# Editing a nanobody against HypC

The target was the bacterial hydrogenase assembly protein HypC: MCLAIPMKIKIIRGEFAQVEAGRLKRQINIQLLSSLKKGDYVIVHAGFAIKKLDPEQAKETLRMFDEIH

The starting nanobody was: QVQLQESGGGLVQAGGSLKLSCTASGLTGSVAASGWFRQIARKKREFVASIHVIDGSTNYLDSVKGRFIISRDDAKNTLYLQMNSLKPEDTAVYYCAALISYYYGGIISASLYWGQGTQVTVSS

Computed backbone of the complex, before any changes:
């Protein structure tokens, strides 16, 4: 299982959202998830959000990324 | 050519159950995620449920949580939607969708593919 960096929803525009992880900024497709809002964290695969993380999952995953290079 | 074929739709009484199936064929990539959407007459198609293939995590439209269960049989490349406690407002054409990823030249790309739809009609 690959460790994927969580990306934070900043703006939602229809079927797309702008997301950030540190200084990385992207537009992604969010059609496969429901009830996303600004501030939610998602796992992204090839430009698509495929999993919404709860806040505790997001914090733990981000802590793990801070511990590796 | 990738094809998604839904089946299992039909007419059912309110309170009843149906199980939809969607079989993928012609795959040239890997299924990363799958989902069900529905189109109620004269409305935009809406998300119903999705599943992340690798870890099995799911997401549901709030109005179907606890009544619908999405699942997959990876060996058969088949996606399911068990629909319980059906209500007349669940009447719609149900579409399956698959996010198929491709690895080419060191780059991963993905496309969302759609089936043709299967009618579900819930009578009161």
């Amino acid at each position: 299982m690959c460790l994927a960096i969580p990306m934070k929803i900043k703006i939602i525009r229809g079927e797309f959202a702008q997301v950030e992880a540190g200084r990385l900024k992207r537009q992604i497709n969010i059609q496969l998830l429901s009830s996303l809002k600004k501030g939610d964290y998602v796992i992204v695969h090839a430009g698509f959000a495929i999993k919404k993380l709860d806040p505790e999952q997001a914090k733990e995953t981000l802590r793990m990324f801070d511990e590796i290079h | 050519q990738v094809q998604l074929q839904e089946s299992g739709g039909g007419l059912v009484q309110a309170g009843g159950s149906l199980k939809l199936s969607c079989t993928a064929s012609g795959l040239t990539g890997s299924v990363a995620a799958s989902g069900w959407f529905r189109q109620i007459a004269r409305k935009k198609r809406e998300f119903v449920a999705s599943i992340h293939v690798i870890d099995g995590s799911t997401n549901y439209l709030d109005s179907v949580k606890g009544r619908f269960i999405i699942s997959r049989d990876d060996a058969k490349n088949t996606l399911y939607l068990q629909m319980n406690s059906l209500k007349p407002e669940d009447t719609a054409v149900y579409y399956c969708a698959a996010l198929i990823s491709y690895y080419y030249g060191g780059i991963i790309s993905a496309s969302l593919y759609w089936g043709q739809g299967t009618q579900v009609t819930v009578s009161s």

The site on the target comprised strand residues H45, F48, I50, K51 and K52, and loop residues M1, Q31 to S35 and A46. Numbering runs sequentially along each chain, without an antibody scheme. Every structure and effect described here was computed rather than measured. Each variant was made from, and compared with, the best design so far, called the baseline.

## A to V at position 32

In the binder's CDR1, A32 rested against target H45. With valine there, the predicted interaction was strengthened, and this variant became the baseline. V32 kept the contact, its extra methyl groups probably fitting the ring more snugly.

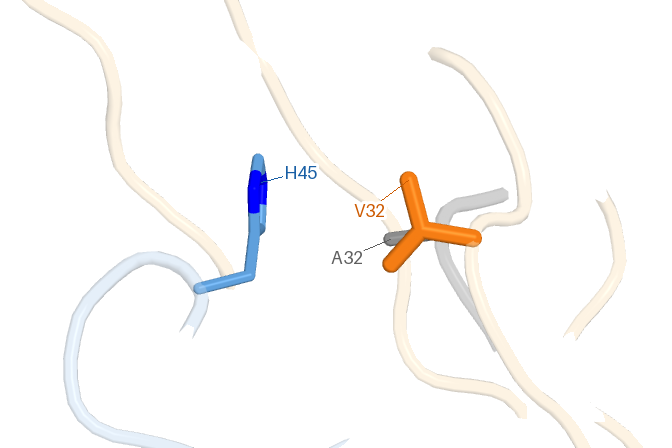
A to V at position 32, with the old side chain gray, the new one orange and target H45 blue. The close-ups each come from a single predicted structure, whose polar contacts are dashed; the text counts only contacts that most of the models share.

## V to L at position 32

Leucine replaced the valine lying against target H45. This variant was predicted to bind far less strongly. No reliable binding arrangement emerged, perhaps because leucine's longer, forked side chain did not fit.

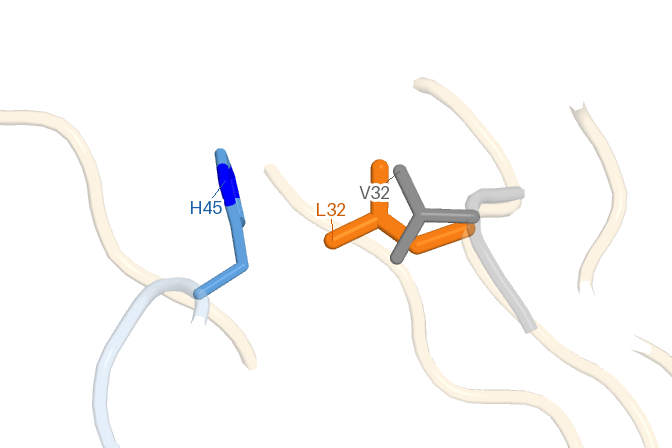
V to L at position 32, beside target H45.

## S to P at position 109

In CDR3, S109 only grazed target A46. With proline in place, modelled engagement was far worse. P109 held no consistent target contact; its rigid backbone may have distorted the loop.

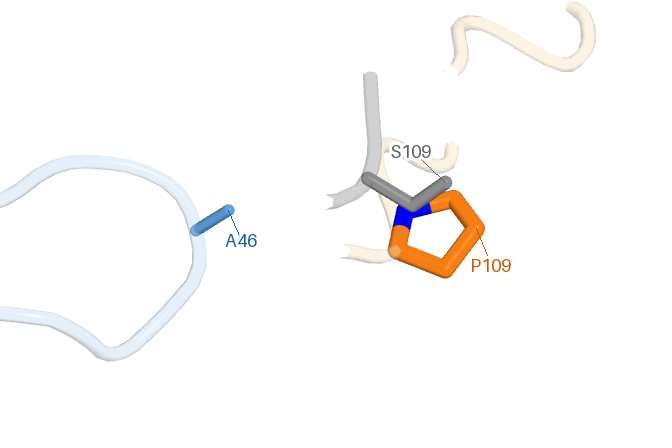
S to P at position 109, beside target A46.

## S to Y at position 50, N to Q at 59, L to W at 99

In CDR2, S50 hydrogen-bonded to the backbone of target L32, while N59 contacted target L33 and S34, hydrogen-bonding to the latter. L99 in CDR3 met target L32 and F48. Introducing all three edits was expected to weaken binding greatly. The complex could not be placed confidently. Crowding was plausible, since every side chain grew, but no single edit could be blamed.

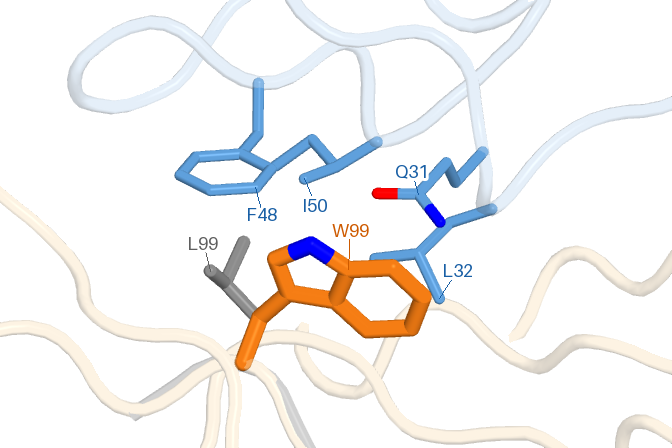
L to W at position 99, laid onto the baseline's pose, with target Q31, L32, F48 and I50.

## S to Y at position 101

S101 in CDR3 lay against target H45 and hydrogen-bonded to it. Tyrosine severely undermined the predicted interaction, leaving no dependable arrangement. Its ring probably could not fit where serine placed a hydroxyl.

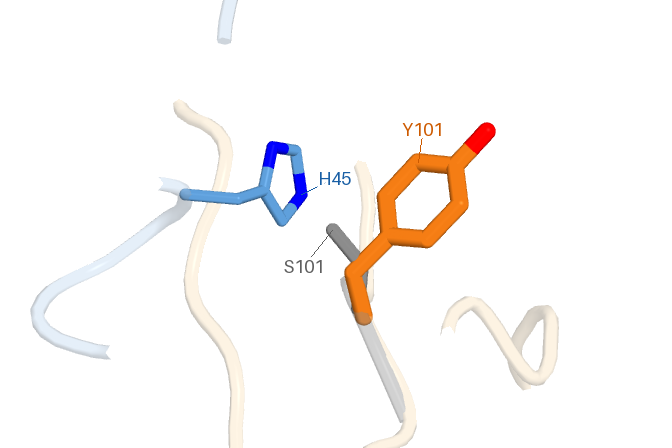
S to Y at position 101, beside target H45.

## H to V at position 52

H52 in CDR2 leaned on target I50. The valine variant was predicted to bind more strongly and became the baseline. V52 still met I50, which likely preferred a compact, nonpolar partner. Binder S57 gained packing and a hydrogen bond with target K51, and binder A110 reached target F48, although binder D55 stopped packing against K51.

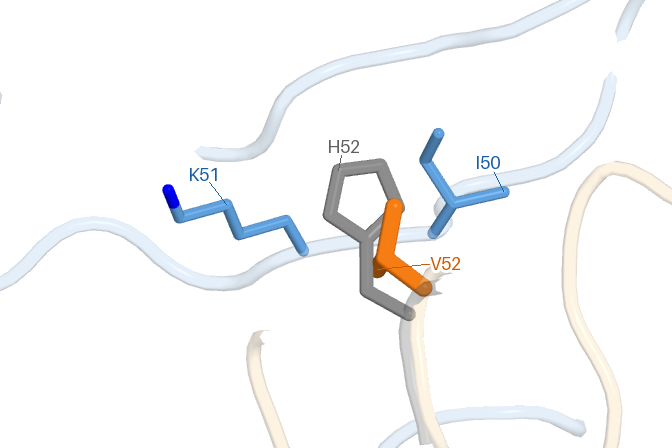
H to V at position 52, beside target I50 and K51.

## S to L at position 57

S57 in CDR2 now touched and hydrogen-bonded to target K51. With leucine, modelled engagement was worse. L57 still touched K51, apparently without making up for the lost hydrogen bond, and binder A33 lost contact with target I50.

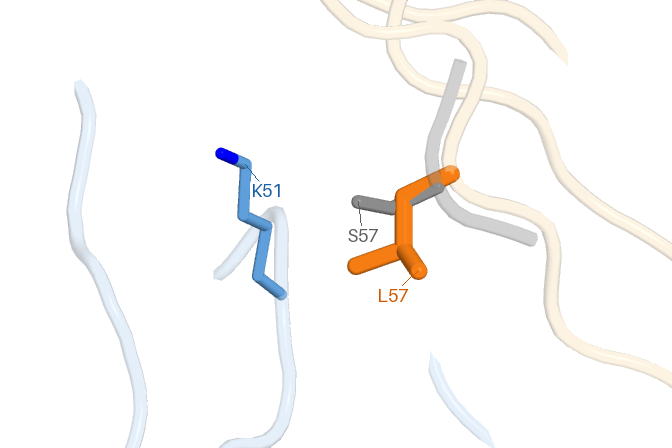
S to L at position 57, beside target K51.

## S to W at position 109

Tryptophan replaced the serine that skimmed target A46. Binding was expected to stay about the same, so the baseline stood. W109 also scarcely reached A46, suggesting that proline's problem had been backbone shape rather than size.

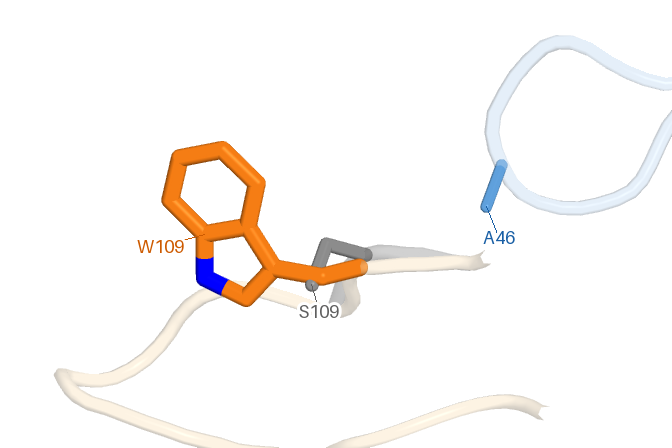
S to W at position 109, beside target A46.

## I to L at position 54, S to W at 57, N to D at 59

Within CDR2, I54 brushed target M1, S57 hydrogen-bonded to target K51, and N59 touched target L33 and hydrogen-bonded to target S34. Together, the edits strengthened the predicted interaction, and all three entered the baseline.

L54 settled against M1, and W57 spread across target L33, K51 and K52. D59 gave up L33, kept the S34 bonds and formed a salt bridge with K52. Broader packing and complementary charge may both have helped, but their shares were not separable here.

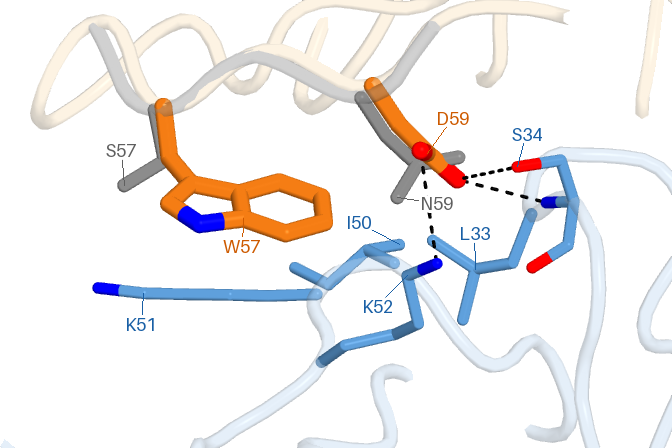
S to W at position 57 and N to D at 59, with target L33, S34, I50, K51 and K52.

## W to Q at position 57

W57 covered target L33, K51 and K52. The glutamine variant was predicted to bind less strongly. It touched K51 and hydrogen-bonded to the K52 backbone, but lost L33, and binder D59 lost its salt bridge. Tryptophan's broad ring probably mattered for covering the lysines' hydrocarbon stems and supporting that charge pair.

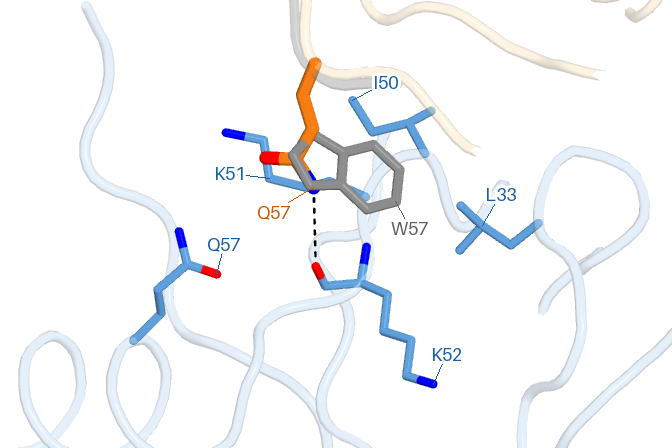
W to Q at position 57, with target L33, I50, K51, K52 and Q57.

## V to P at position 32

V32 sat against target H45. With proline in place, modelled engagement matched the baseline, which was retained. P32 kept the contact, probably because it was similarly compact.

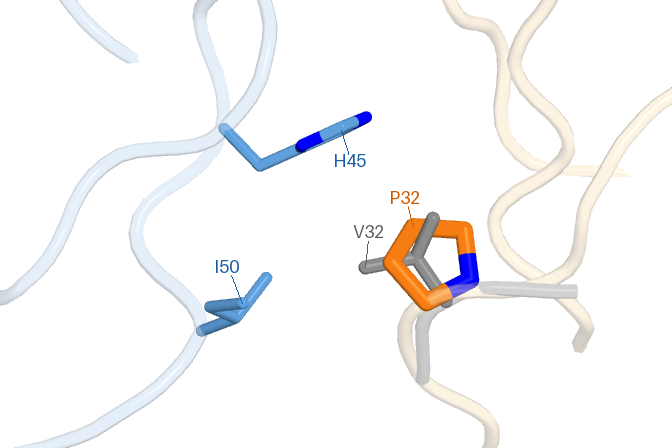
V to P at position 32, beside target H45 and I50.

## I to V at position 108

I108 in CDR3 lightly touched target H45 and A46. Valine was expected to leave binding about the same and was not adopted. Its contacts were equally faint, so the removed carbon had likely contributed little.

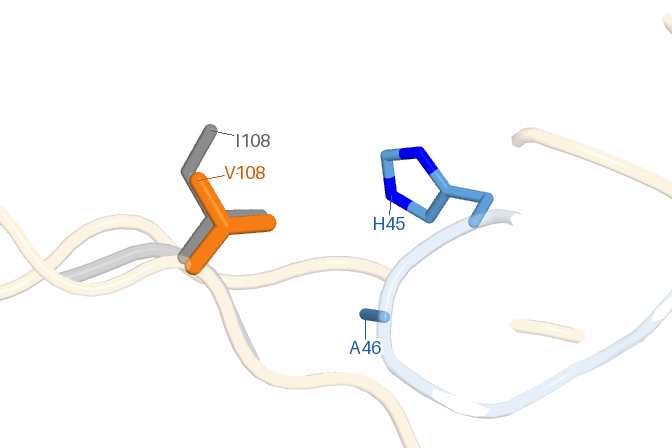
I to V at position 108, beside target H45 and A46.

## A to G at position 110

A110 in CDR3 rested on target F48. Glycine roughly preserved the predicted interaction, and the baseline stayed. G110 only grazed target A46 and F48, and binder S101 stopped packing against target H45. Alanine's methyl thus seemed dispensable.

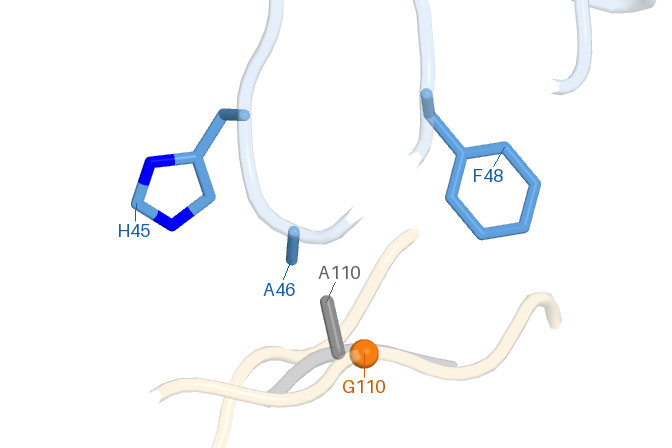
A to G at position 110, beside target H45, A46 and F48.

## V to D at position 32

Aspartate replaced the valine next to target H45. The variant was predicted to bind about as strongly and was not kept. D32 touched and hydrogen-bonded to H45, while binder S101 lost both its links to H45 and binder A33 left target I50. The new bond may simply have offset those losses.

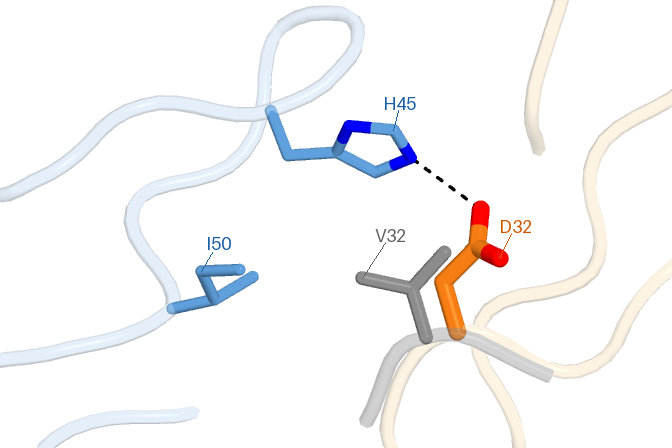
V to D at position 32, beside target H45 and I50.

## V to I at position 32, D to E at 55, D to Y at 59

V32 touched target H45, D55 in CDR2 formed a salt bridge with target K51, and D59 bonded to target S34 and K52. With all three edits, modelled engagement was far worse.

I32 still met H45, but E55 merely grazed target M1. Y59 lay on target L33 and K51 and hydrogen-bonded to the K52 backbone. Binder W57 lost target L33 and K52, and binder A33 lost target I50. Losing both salt bridges and position 59's bonds to S34 was a plausible cause, though no edit was isolated.

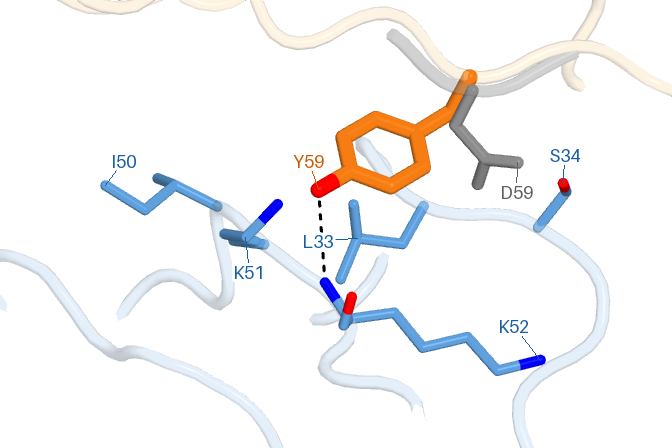
D to Y at position 59, with target L33, S34, I50, K51 and K52.

## A to I at position 110

A110 contacted target F48. Introducing isoleucine was expected to weaken binding. I110 reached both target A46 and F48, but binder S101 lost target H45 and binder A33 lost target I50. The added bulk probably pushed neighbouring contacts apart.

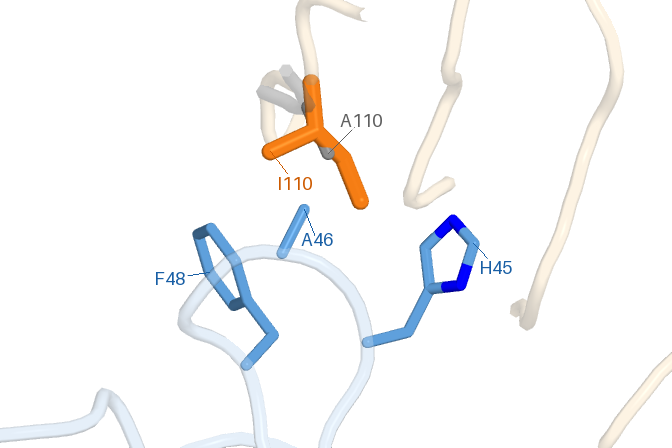
A to I at position 110, beside target H45, A46 and F48.

## S to D at position 50

S50 hydrogen-bonded to the backbone of target L32. Aspartate undermined the predicted interaction. D50 lost that bond and only skimmed target L32, L33 and I50, a nonpolar patch likely ill-suited to a charge. Binder framework residues F37 and F47 lost target Q31 and L33, respectively, and binder D59 lost its bond to the target S34 backbone.

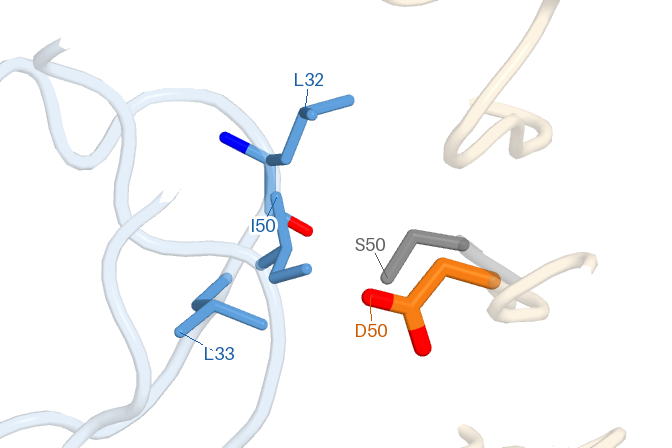
S to D at position 50, beside target L32, L33 and I50.

## A to Y at position 110

Tyrosine replaced the alanine resting on target F48. This variant was predicted to bind far less strongly. Y110 instead lay against target H45 and A46 and hydrogen-bonded to H45. Binder S101 lost H45, and binder L112 lost target Q31. As with isoleucine, bulk apparently displaced existing contacts.

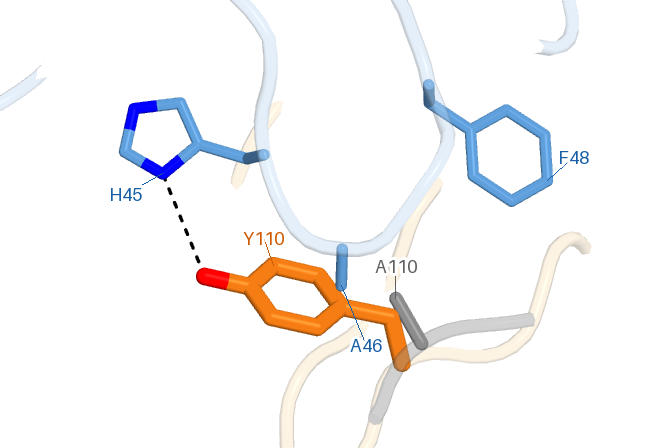
A to Y at position 110, beside target H45, A46 and F48.

## The final design

The best design overall was: QVQLQESGGGLVQAGGSLKLSCTASGLTGSVVASGWFRQIARKKREFVASIVVLDGWTDYLDSVKGRFIISRDDAKNTLYLQMNSLKPEDTAVYYCAALISYYYGGIISASLYWGQGTQVTVSS

It carried A to V at position 32, H to V at 52, I to L at 54, S to W at 57 and N to D at 59. Its interface was modelled confidently, and it was predicted to bind far better than the starting nanobody.

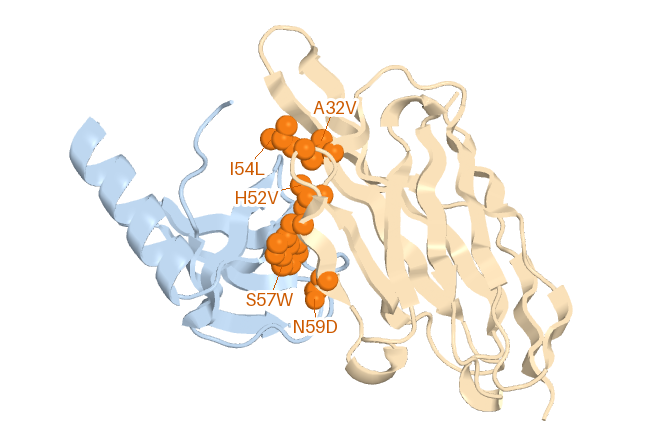
The final complex, with the target pale blue, the binder pale orange and side chains that differ from the start as orange spheres.

## What the predictions favored

The target's hydrophobic L32, L33, F48 and I50 were covered by binder A33, F37, F47, V52, L99 and L112, with valine preferred over histidine at 52. Around target K51 and K52, the predictions favored tryptophan at binder position 57, flanked by aspartates at 55 and 59, although those aspartates were only tested alongside other edits. Binder S50, D59 and Y60 supplied hydrogen bonds to the target's L32 to S34 loop.

Near target H45 and F48, the predictions favored compact binder side chains: valine, proline or aspartate at 32, serine at 101, and alanine or glycine at 110. They argued against leucine at 32, a negative charge at 50, tyrosine at 101, proline at 109 and bulk at 110.